# Minibinder design against a Legionella ferredoxin subunit

The target is the ferredoxin subunit of a naphthalene 1,2-dioxygenase system from Legionella. Its binding site combines loops rich in aromatic side chains, a hydrophobic helical stretch and several lysines.

Target sequence: MVWKAAVDLAQLQQTERETLLIDGHKILFIWHNEQVHAVQAQCPHFKLPLAKGKITDNCAIVCPFHKSEFDLATGDVKCWSPWPPAVGNLLGKVVKPKNLKIYPTRIDQGKVEVDVV

Starting minibinder, 71 residues: SVALLAFAFRHALGDLVRAVRDGMMDAEEAREEALEIFEKFRRRDGSREFRRLMEAEARRFEREVREVEAQ

Modelled complex:
């Protein structure tokens, strides 16, 4: 377990989302419901960016391209590539469903830190 | 059908171009992913007809990415 400094907590609270490259890992940091989340920044489907994805009332991030849904706490895939109509199901069958990678975080002296190991 | 698969492949590549255009994905990363998507679709249908359609869409993708890079 190796903690890496990523972003000031105050900054993340203001922007609500930051994408950073840390030791070769592209990580999306999210401030939501008084919590810090760190997830892989690219959807496991076609590596399209998640940064602008909506967060549901059940705390899942939604891929803005194909509407796959992933639990922010566990990474569990809740819905896989339902979008767009007529095509989304086919796009989803091209790639086996995969969970979203979640990275452990902590707050140390006002800084968000992440474990990429 | 081959036509529906080709349309889906074109759509996937279009999403990559849009991500590059929006500054959310770098062009070389999009090219690498386009090659991976090509292989995933080829594994679903190995016909020569489908491969020709995908190659045409891949050429369109490359032109579109280059247009974004020139801006």
């Amino acid at each position: 377990m190796v903690w890496k400094a990523a972003v000031d907590l105050a900054q993340l609270q203001q922007t609500e989302r930051e994408t950073l490259l840390i030791d070769g890992h592209k990580i999306l940091f999210i401030w939501h419901n008084e919590q810090v989340h760190a997830v892989q920044a690219q959807c496991p489907h076609f590596k399209l960016p998640l940064a602008k994805g909506k967060i549901t009332d059940n705390c899942a991030i939604v891929c803005p391209f194909h509407k796959s849904e992933f639990d922010l706490a566990t990474g569990d895939v809740k819905c896989w590539s339902p979008w767009p109509p007529a095509v989304g199901n086919l796009l989803g069958k091209v790639v086996k469903p995969k969970n979203l990678k979640i990275y452990p975080t902590r707050i140390d002296q006002g800084k968000v830190e992440v474990d990429v190991v | 059908s081959v036509a529906l698969l080709a349309f889906a492949f074109r759509h996937a590549l279009g999403d990559l171009v849009r991500a590059v255009r929006d500054g959310m994905m770098d062009a070389e990363e999009a090219r690498e992913e386009a090659l991976e998507i090509f292989e995933k679709f080829r594994r679903r249908d190995g016909s020569r007809e489908f491969r020709r359609l995908m190659e045409a869409e891949a050429r369109r993708f490359e032109r579109e990415v280059r247009e974004v890079e020139a801006q």

All structures here are predicted, and every outcome is computed from them rather than measured.

Binder helix 1 runs from target Val87, Leu90 and Leu91, past Phe46, to Leu48, Phe65 and His66. The binder's connecting loop covers target Pro49, and helix 2 returns past target Lys26, Lys47 and Phe46 to Val94. Each trial makes one or two swaps in the parent, the best design so far.

## Around target Phe46, Lys47 and Pro49

Trial 1 makes Leu16→Lys in helix 1 and Glu33→Gln in helix 2. Against the parent, the variant loses on predicted affinity. Lys16 keeps leucine's contact with target Leu48 and adds a hydrogen bond to the backbone of target Phe46. Gln33 gives up contact with that phenylalanine and the salt bridge to target Lys47. Placing a charge beside hydrophobic residues may be costly, but the swaps are not separated.

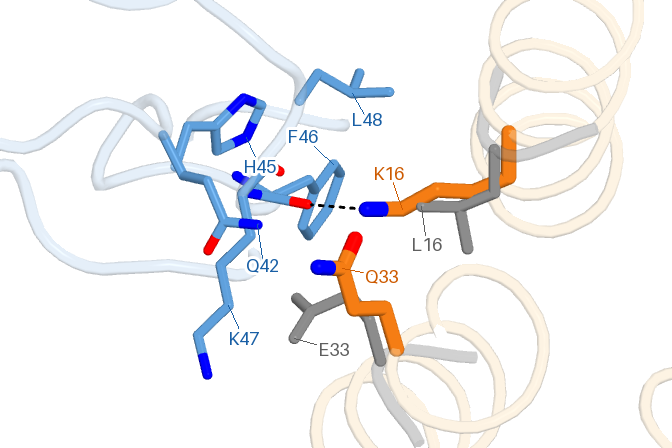
Leu16→Lys and Glu33→Gln near target Phe46, Lys47 and Leu48, with old side chains gray, new ones orange and target residues blue. Dashes in these pictures mark polar contacts in a single prediction; a bond that most other predictions lack is treated as absent in the text.

Trial 2 makes Ile37→Phe in helix 2. Carrying it, the binder forms a far weaker predicted interaction than the parent. Either side chain rests against target Phe46, but nearby binder Glu33 loses its salt bridge and Glu29 its hydrogen bond to target Gln42. The larger ring may disturb how helix 2 sits.

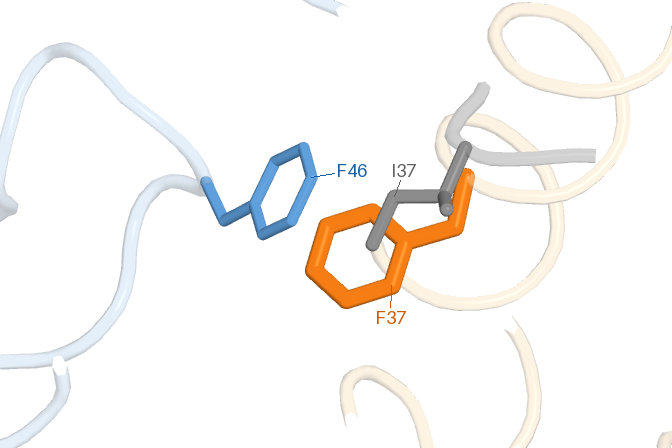
Ile37→Phe beside target Phe46.

Trial 3 pairs Met24→Leu in the loop with Glu29→Arg in helix 2. The variant's modelled grip loosens. Leu24 retains target Pro49 and Lys52 but not Ala51. Arg29 only grazes target Gln42, losing the hydrogen bond there and the salt bridge to target Lys26. Reversing a charge opposite lysine is a plausible cause, though the loop swap may contribute.

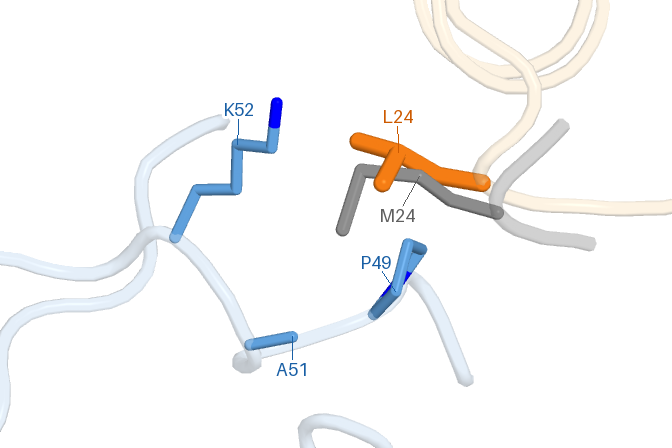
Met24→Leu near target Pro49, Ala51 and Lys52.

Trial 4 makes Glu33→Asp, which does not appreciably alter predicted binding. The shorter acid hardly reaches target Phe46 and Lys47, and the salt bridge disappears. This suggests that the bridge contributes little, as is common when water competes for a pair of charges. The parent stays.

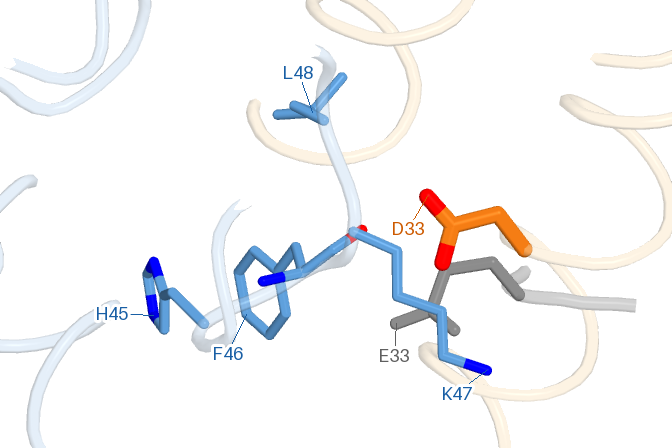
Glu33→Asp near target Phe46, Lys47 and Leu48.

Trial 5 makes Ala19→Leu in helix 1. The expected effect is much weaker binding. Leucine keeps target Pro49 and adds Phe65, but binder Leu16 leaves target Leu48, and helix 2 loses contacts with target Gln42 and Phe46. Extra bulk here may prop the neighbouring surfaces apart.

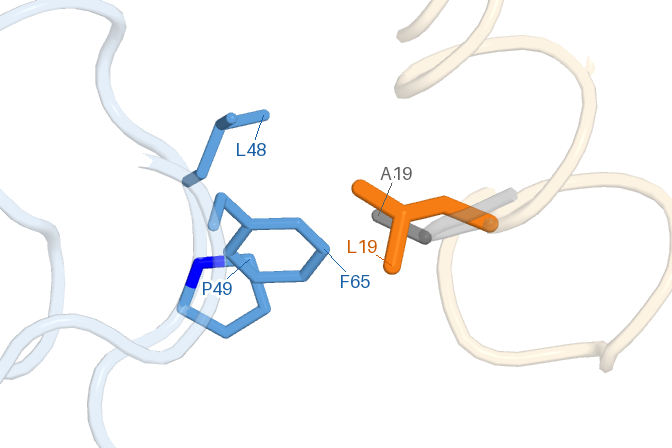
Ala19→Leu near target Leu48, Pro49 and Phe65.

Trial 6 turns to Ala12→Val in helix 1 and Met24→Gln in the loop. Together they help predicted binding. Valine keeps alanine's contact with target Phe46, which binder Phe41 now also meets. Gln24 holds target Pro49 and Lys52 but drops Ala51, and binder Glu33 loses its salt bridge. A snugger fit around the target's ring may explain the gain, although neither swap is tested alone. This variant becomes the parent.

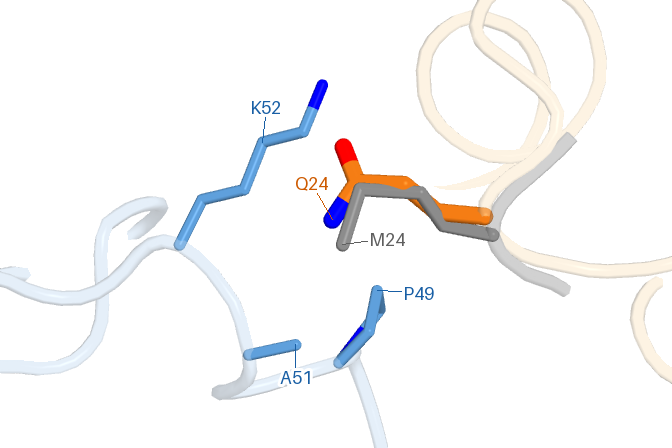
Met24→Gln near target Pro49, Ala51 and Lys52.

## Along helix 1, from target Leu90 to His66

Trial 7 combines Ala8→Lys in helix 1 with Glu33→Gln. The variant loses heavily on predicted affinity. In the parent, Ala8 nestles against target Leu90 and Leu91, and Glu33 touches target Lys47. The variant cannot be placed reliably on the target, so its contacts are unknown. A long, charged side chain probably suits those leucines poorly.

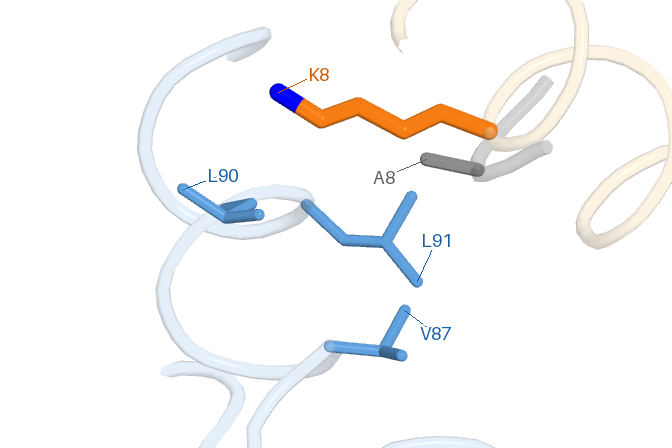
Ala8→Lys near target Val87, Leu90 and Leu91.

Trial 8 makes Asp15→Ser in helix 1 and Glu29→Gln. With both, the computed interaction is weaker than the parent's. Serine still touches target Leu48 and Phe65 but lacks aspartate's hydrogen bond to target His66, which bonds to binder His11 instead. Neutral Gln29 cannot keep the salt bridge to target Lys26. Either polar loss could matter.

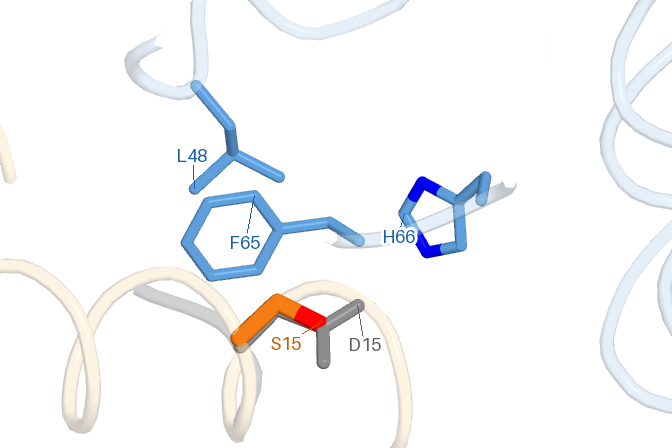
Asp15→Ser near target Leu48, Phe65 and His66.

Trial 9 pairs Asp15→Tyr with Glu36→Gln in helix 2. The predicted grip loosens sharply. Tyrosine lies against target Leu48, Phe65 and His66 without aspartate's hydrogen bond, and binder Arg18 leaves target Phe65. Gln36 loses the salt bridge to target Lys47 and finds no lasting partner. Each swap removes an acid along with its polar link, so this trial alone cannot divide the blame.

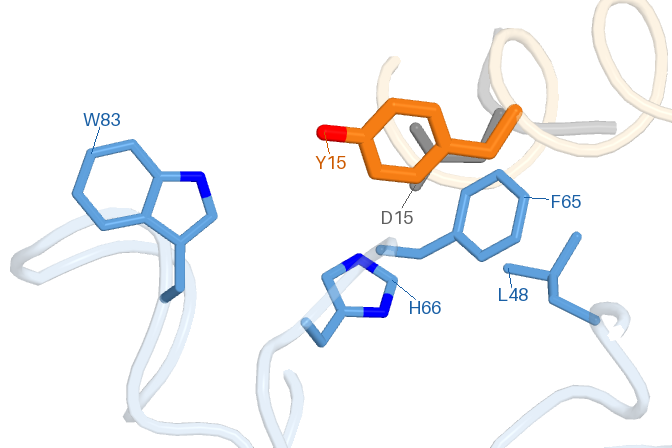
Asp15→Tyr near target Leu48, Phe65, His66 and Trp83.

Trial 10 makes Asp15→Tyr alone, which greatly reduces predicted binding. The ring again trades the hydrogen bond to target His66 for simple contact, while distant binder Arg44 leaves target Lys93. This swap is therefore enough for a large loss, even with binder His11 bonding to the target histidine. The spot seems to prefer a compact acid.

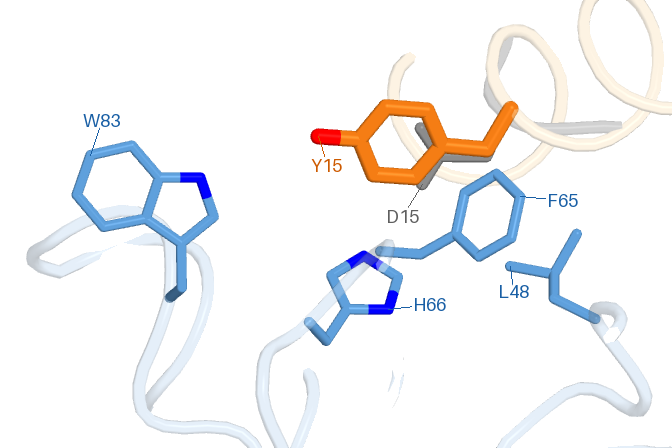
Asp15→Tyr as a single swap, with target Leu48, Phe65, His66 and Trp83.

Trial 11 makes Ala19→Trp and, in helix 2, Lys40→Tyr. Binding is expected to get far weaker. Trp19 keeps target Phe65 but exchanges Pro49 for Lys52 and Pro64. Tyr40 keeps target Phe46, exchanges Val95 for Lys47 and hydrogen bonds to the backbone of target His45. The whole binder shifts, taking its Leu5 and Ala8 off the target's helical leucines. The large rings apparently cannot both fit the original arrangement.

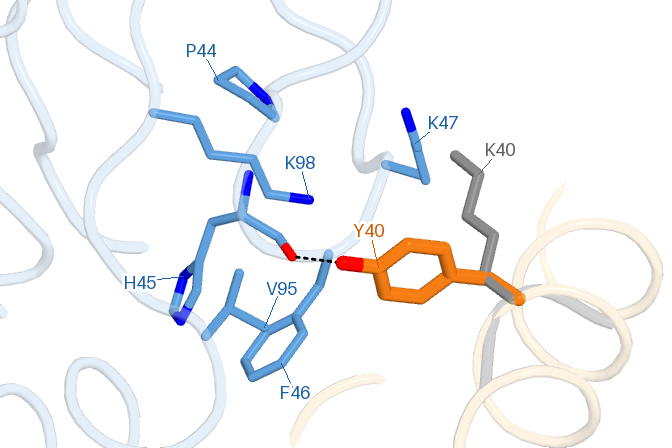
Lys40→Tyr near target His45, Phe46, Lys47 and Val95, with the old binder laid onto the new pose.

Trial 12 takes up Phe7→Tyr and Asp15→Thr, both in helix 1. They hurt predicted binding badly. Tyr7 meets target Val87 as phenylalanine does. Thr15 keeps target Leu48 and Phe65 but loses the hydrogen bond to His66. That loss is shared by every replacement for binder Asp15, making it a likely factor, though tyrosine's added hydroxyl may also cost something.

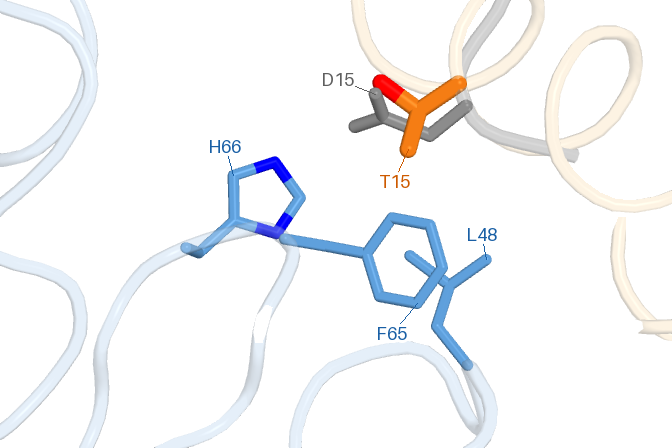
Asp15→Thr near target Leu48, Phe65 and His66.

## The hydrophobic surface at target Phe46, Leu48 and Leu91

Trial 13 makes Leu5→Ile and Val12→Leu in helix 1. The variant loses to the parent on computed affinity. Ile5 preserves the contact with target Leu90. Leu12 reaches target Leu91 as well as Phe46, but binder Phe41 loses its hold on that ring. Leucine may overfill a space that accommodates valine, although the changed branching at position 5 could also matter.

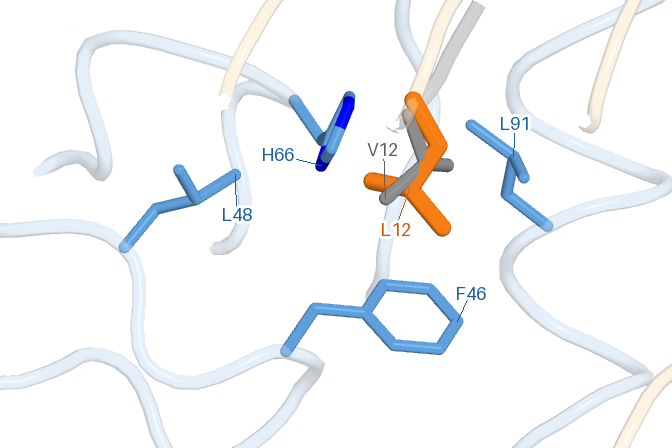
Val12→Leu near target Phe46, Leu48, His66 and Leu91.

Trial 14 combines Ala8→Val with Glu36→Ile. Carrying these, the binder forms a much weaker modelled interaction. Val8 keeps target Leu91 but meets Val87 in place of Leu90. Ile36 forfeits the salt bridge to target Lys47 and makes no consistent contact. Position 8 may have room only for a small residue, but the missing acid is an equally possible cause.

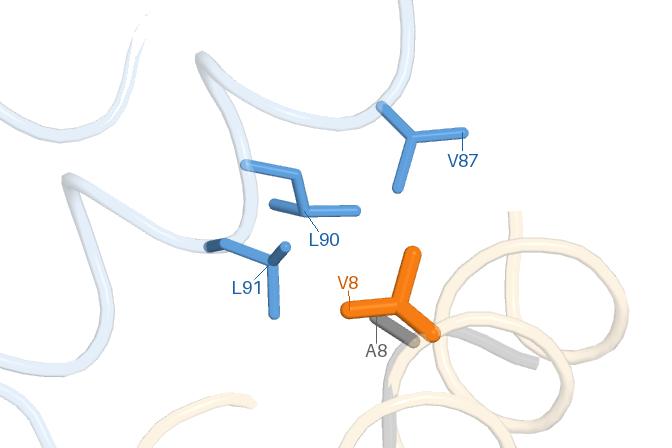
Ala8→Val near target Val87, Leu90 and Leu91.

Trial 15 makes Leu16→Gln and, in helix 2, Phe41→Met. The predicted grip loosens. Gln16 stays on target Leu48 and hydrogen bonds to the backbone of target Phe46. Met41 keeps target Val94 but loses Phe46. The new bond apparently does not repay the loss of an aromatic contact, a hydrophobic leucine, or both.

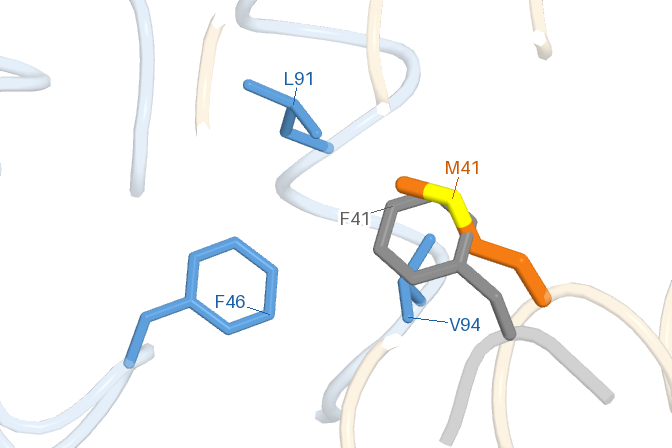
Phe41→Met near target Phe46, Leu91 and Val94.

Trial 16 makes Leu16→Glu and Gln24→Ala, which together reduce predicted binding. Glu16 still touches target Leu48, while the short Ala24 keeps target Pro49 and loses Lys52. Positive, neutral and negative polar residues at position 16 have now all accompanied losses. That suggests a preference for a hydrophobic side chain, though each comes with a second swap.

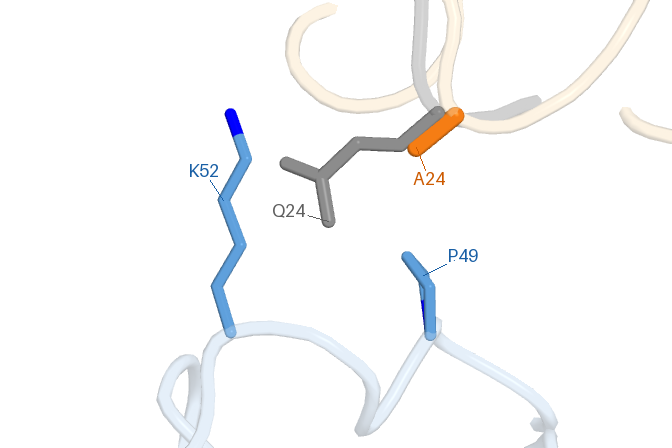
Gln24→Ala near target Pro49 and Lys52.

## Helix 2 and the target's lysines

Trial 17 makes Glu33→Arg. The expected effect is stronger binding. Arginine lies against target Lys47, as the parent's glutamate does, but now brings two positive charges together. Binder Lys40 also comes near target Lys98, another positive pair. These contacts do not explain the gain. The swap is carried forward in the new parent.

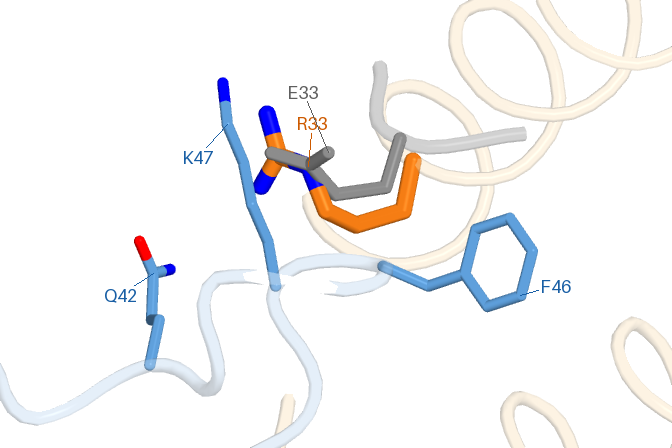
Glu33→Arg near target Gln42, Phe46 and Lys47.

Trial 18 concerns Arg44→His, further along helix 2. It leaves predicted binding about the same. Histidine keeps arginine's contact with target Lys93 and adds Val94, suggesting that this edge of the interface does not need a long, positive side chain. The parent keeps Arg44.

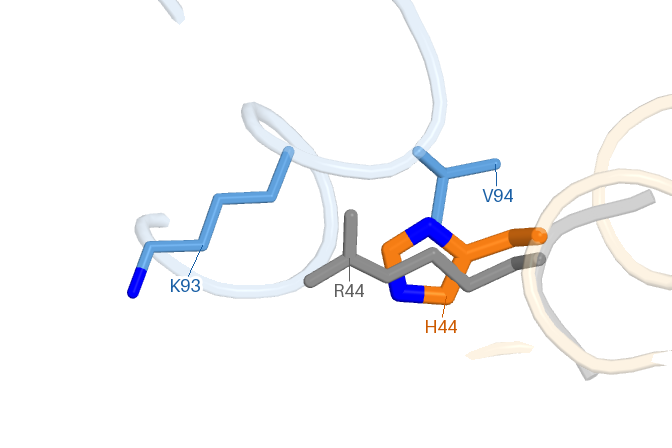
Arg44→His near target Lys93 and Val94.

Trial 19 makes Glu39→Ala and Lys40→Asp in helix 2. The variant roughly ties with the parent on predicted affinity. Position 39 has no persistent target partner in either form. Asp40 keeps target Val95, loses Phe46 and removes the positive charge near target Lys98. Reduced repulsion may offset reduced packing. Neither swap is kept.

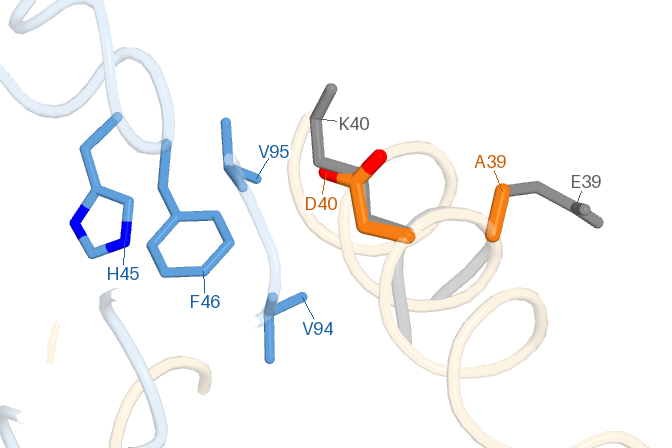
Glu39→Ala and Lys40→Asp with target His45, Phe46, Val94 and Val95.

## The whole interface

The best design is the trial 17 variant. It carries Ala12→Val, Met24→Gln and Glu33→Arg, has a confidently modelled interface, and is predicted to bind more strongly than the starting design.

Final sequence: SVALLAFAFRHVLGDLVRAVRDGQMDAEEARERALEIFEKFRRRDGSREFRRLMEAEARRFEREVREVEAQ

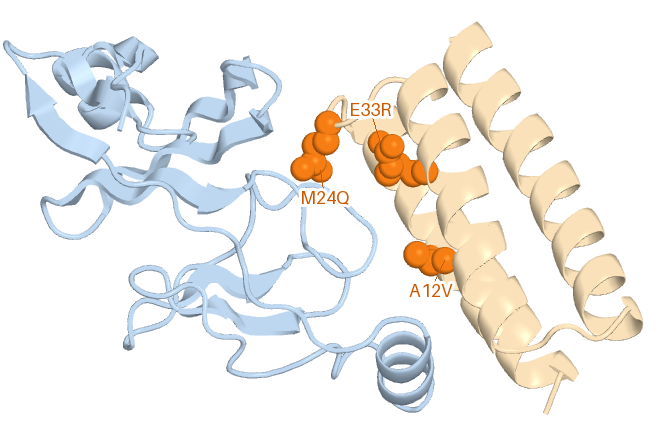
The final complex, with the target pale blue, the binder pale orange and side chains that differ from the start as orange spheres.

The predictions favor a closely fitted hydrophobic face. Binder Val12, Ile37 and Phe41 surround target Phe46, and binder Leu16 covers target Leu48. Binder Leu4, Leu5, Phe7 and Ala8 meet the target's helical stretch. Added bulk is disfavored at binder positions 19 and 37, even where it makes new contacts. Paired swaps also argue, less firmly, for keeping position 8 small, position 12 near valine's size and position 16 nonpolar.

Among polar residues, the predictions most clearly favor binder Asp15, hydrogen bonded to target His66. Acids at binder positions 29 and 36, facing target Lys26 and Lys47, also look worth keeping, though neither is tested alone. Glutamine is acceptable at binder position 24, and positions 39, 40 and 44 tolerate some change. At position 33 the predictions favor arginine over glutamate despite the neighbouring target lysine, so charge matching alone is an incomplete guide to this surface.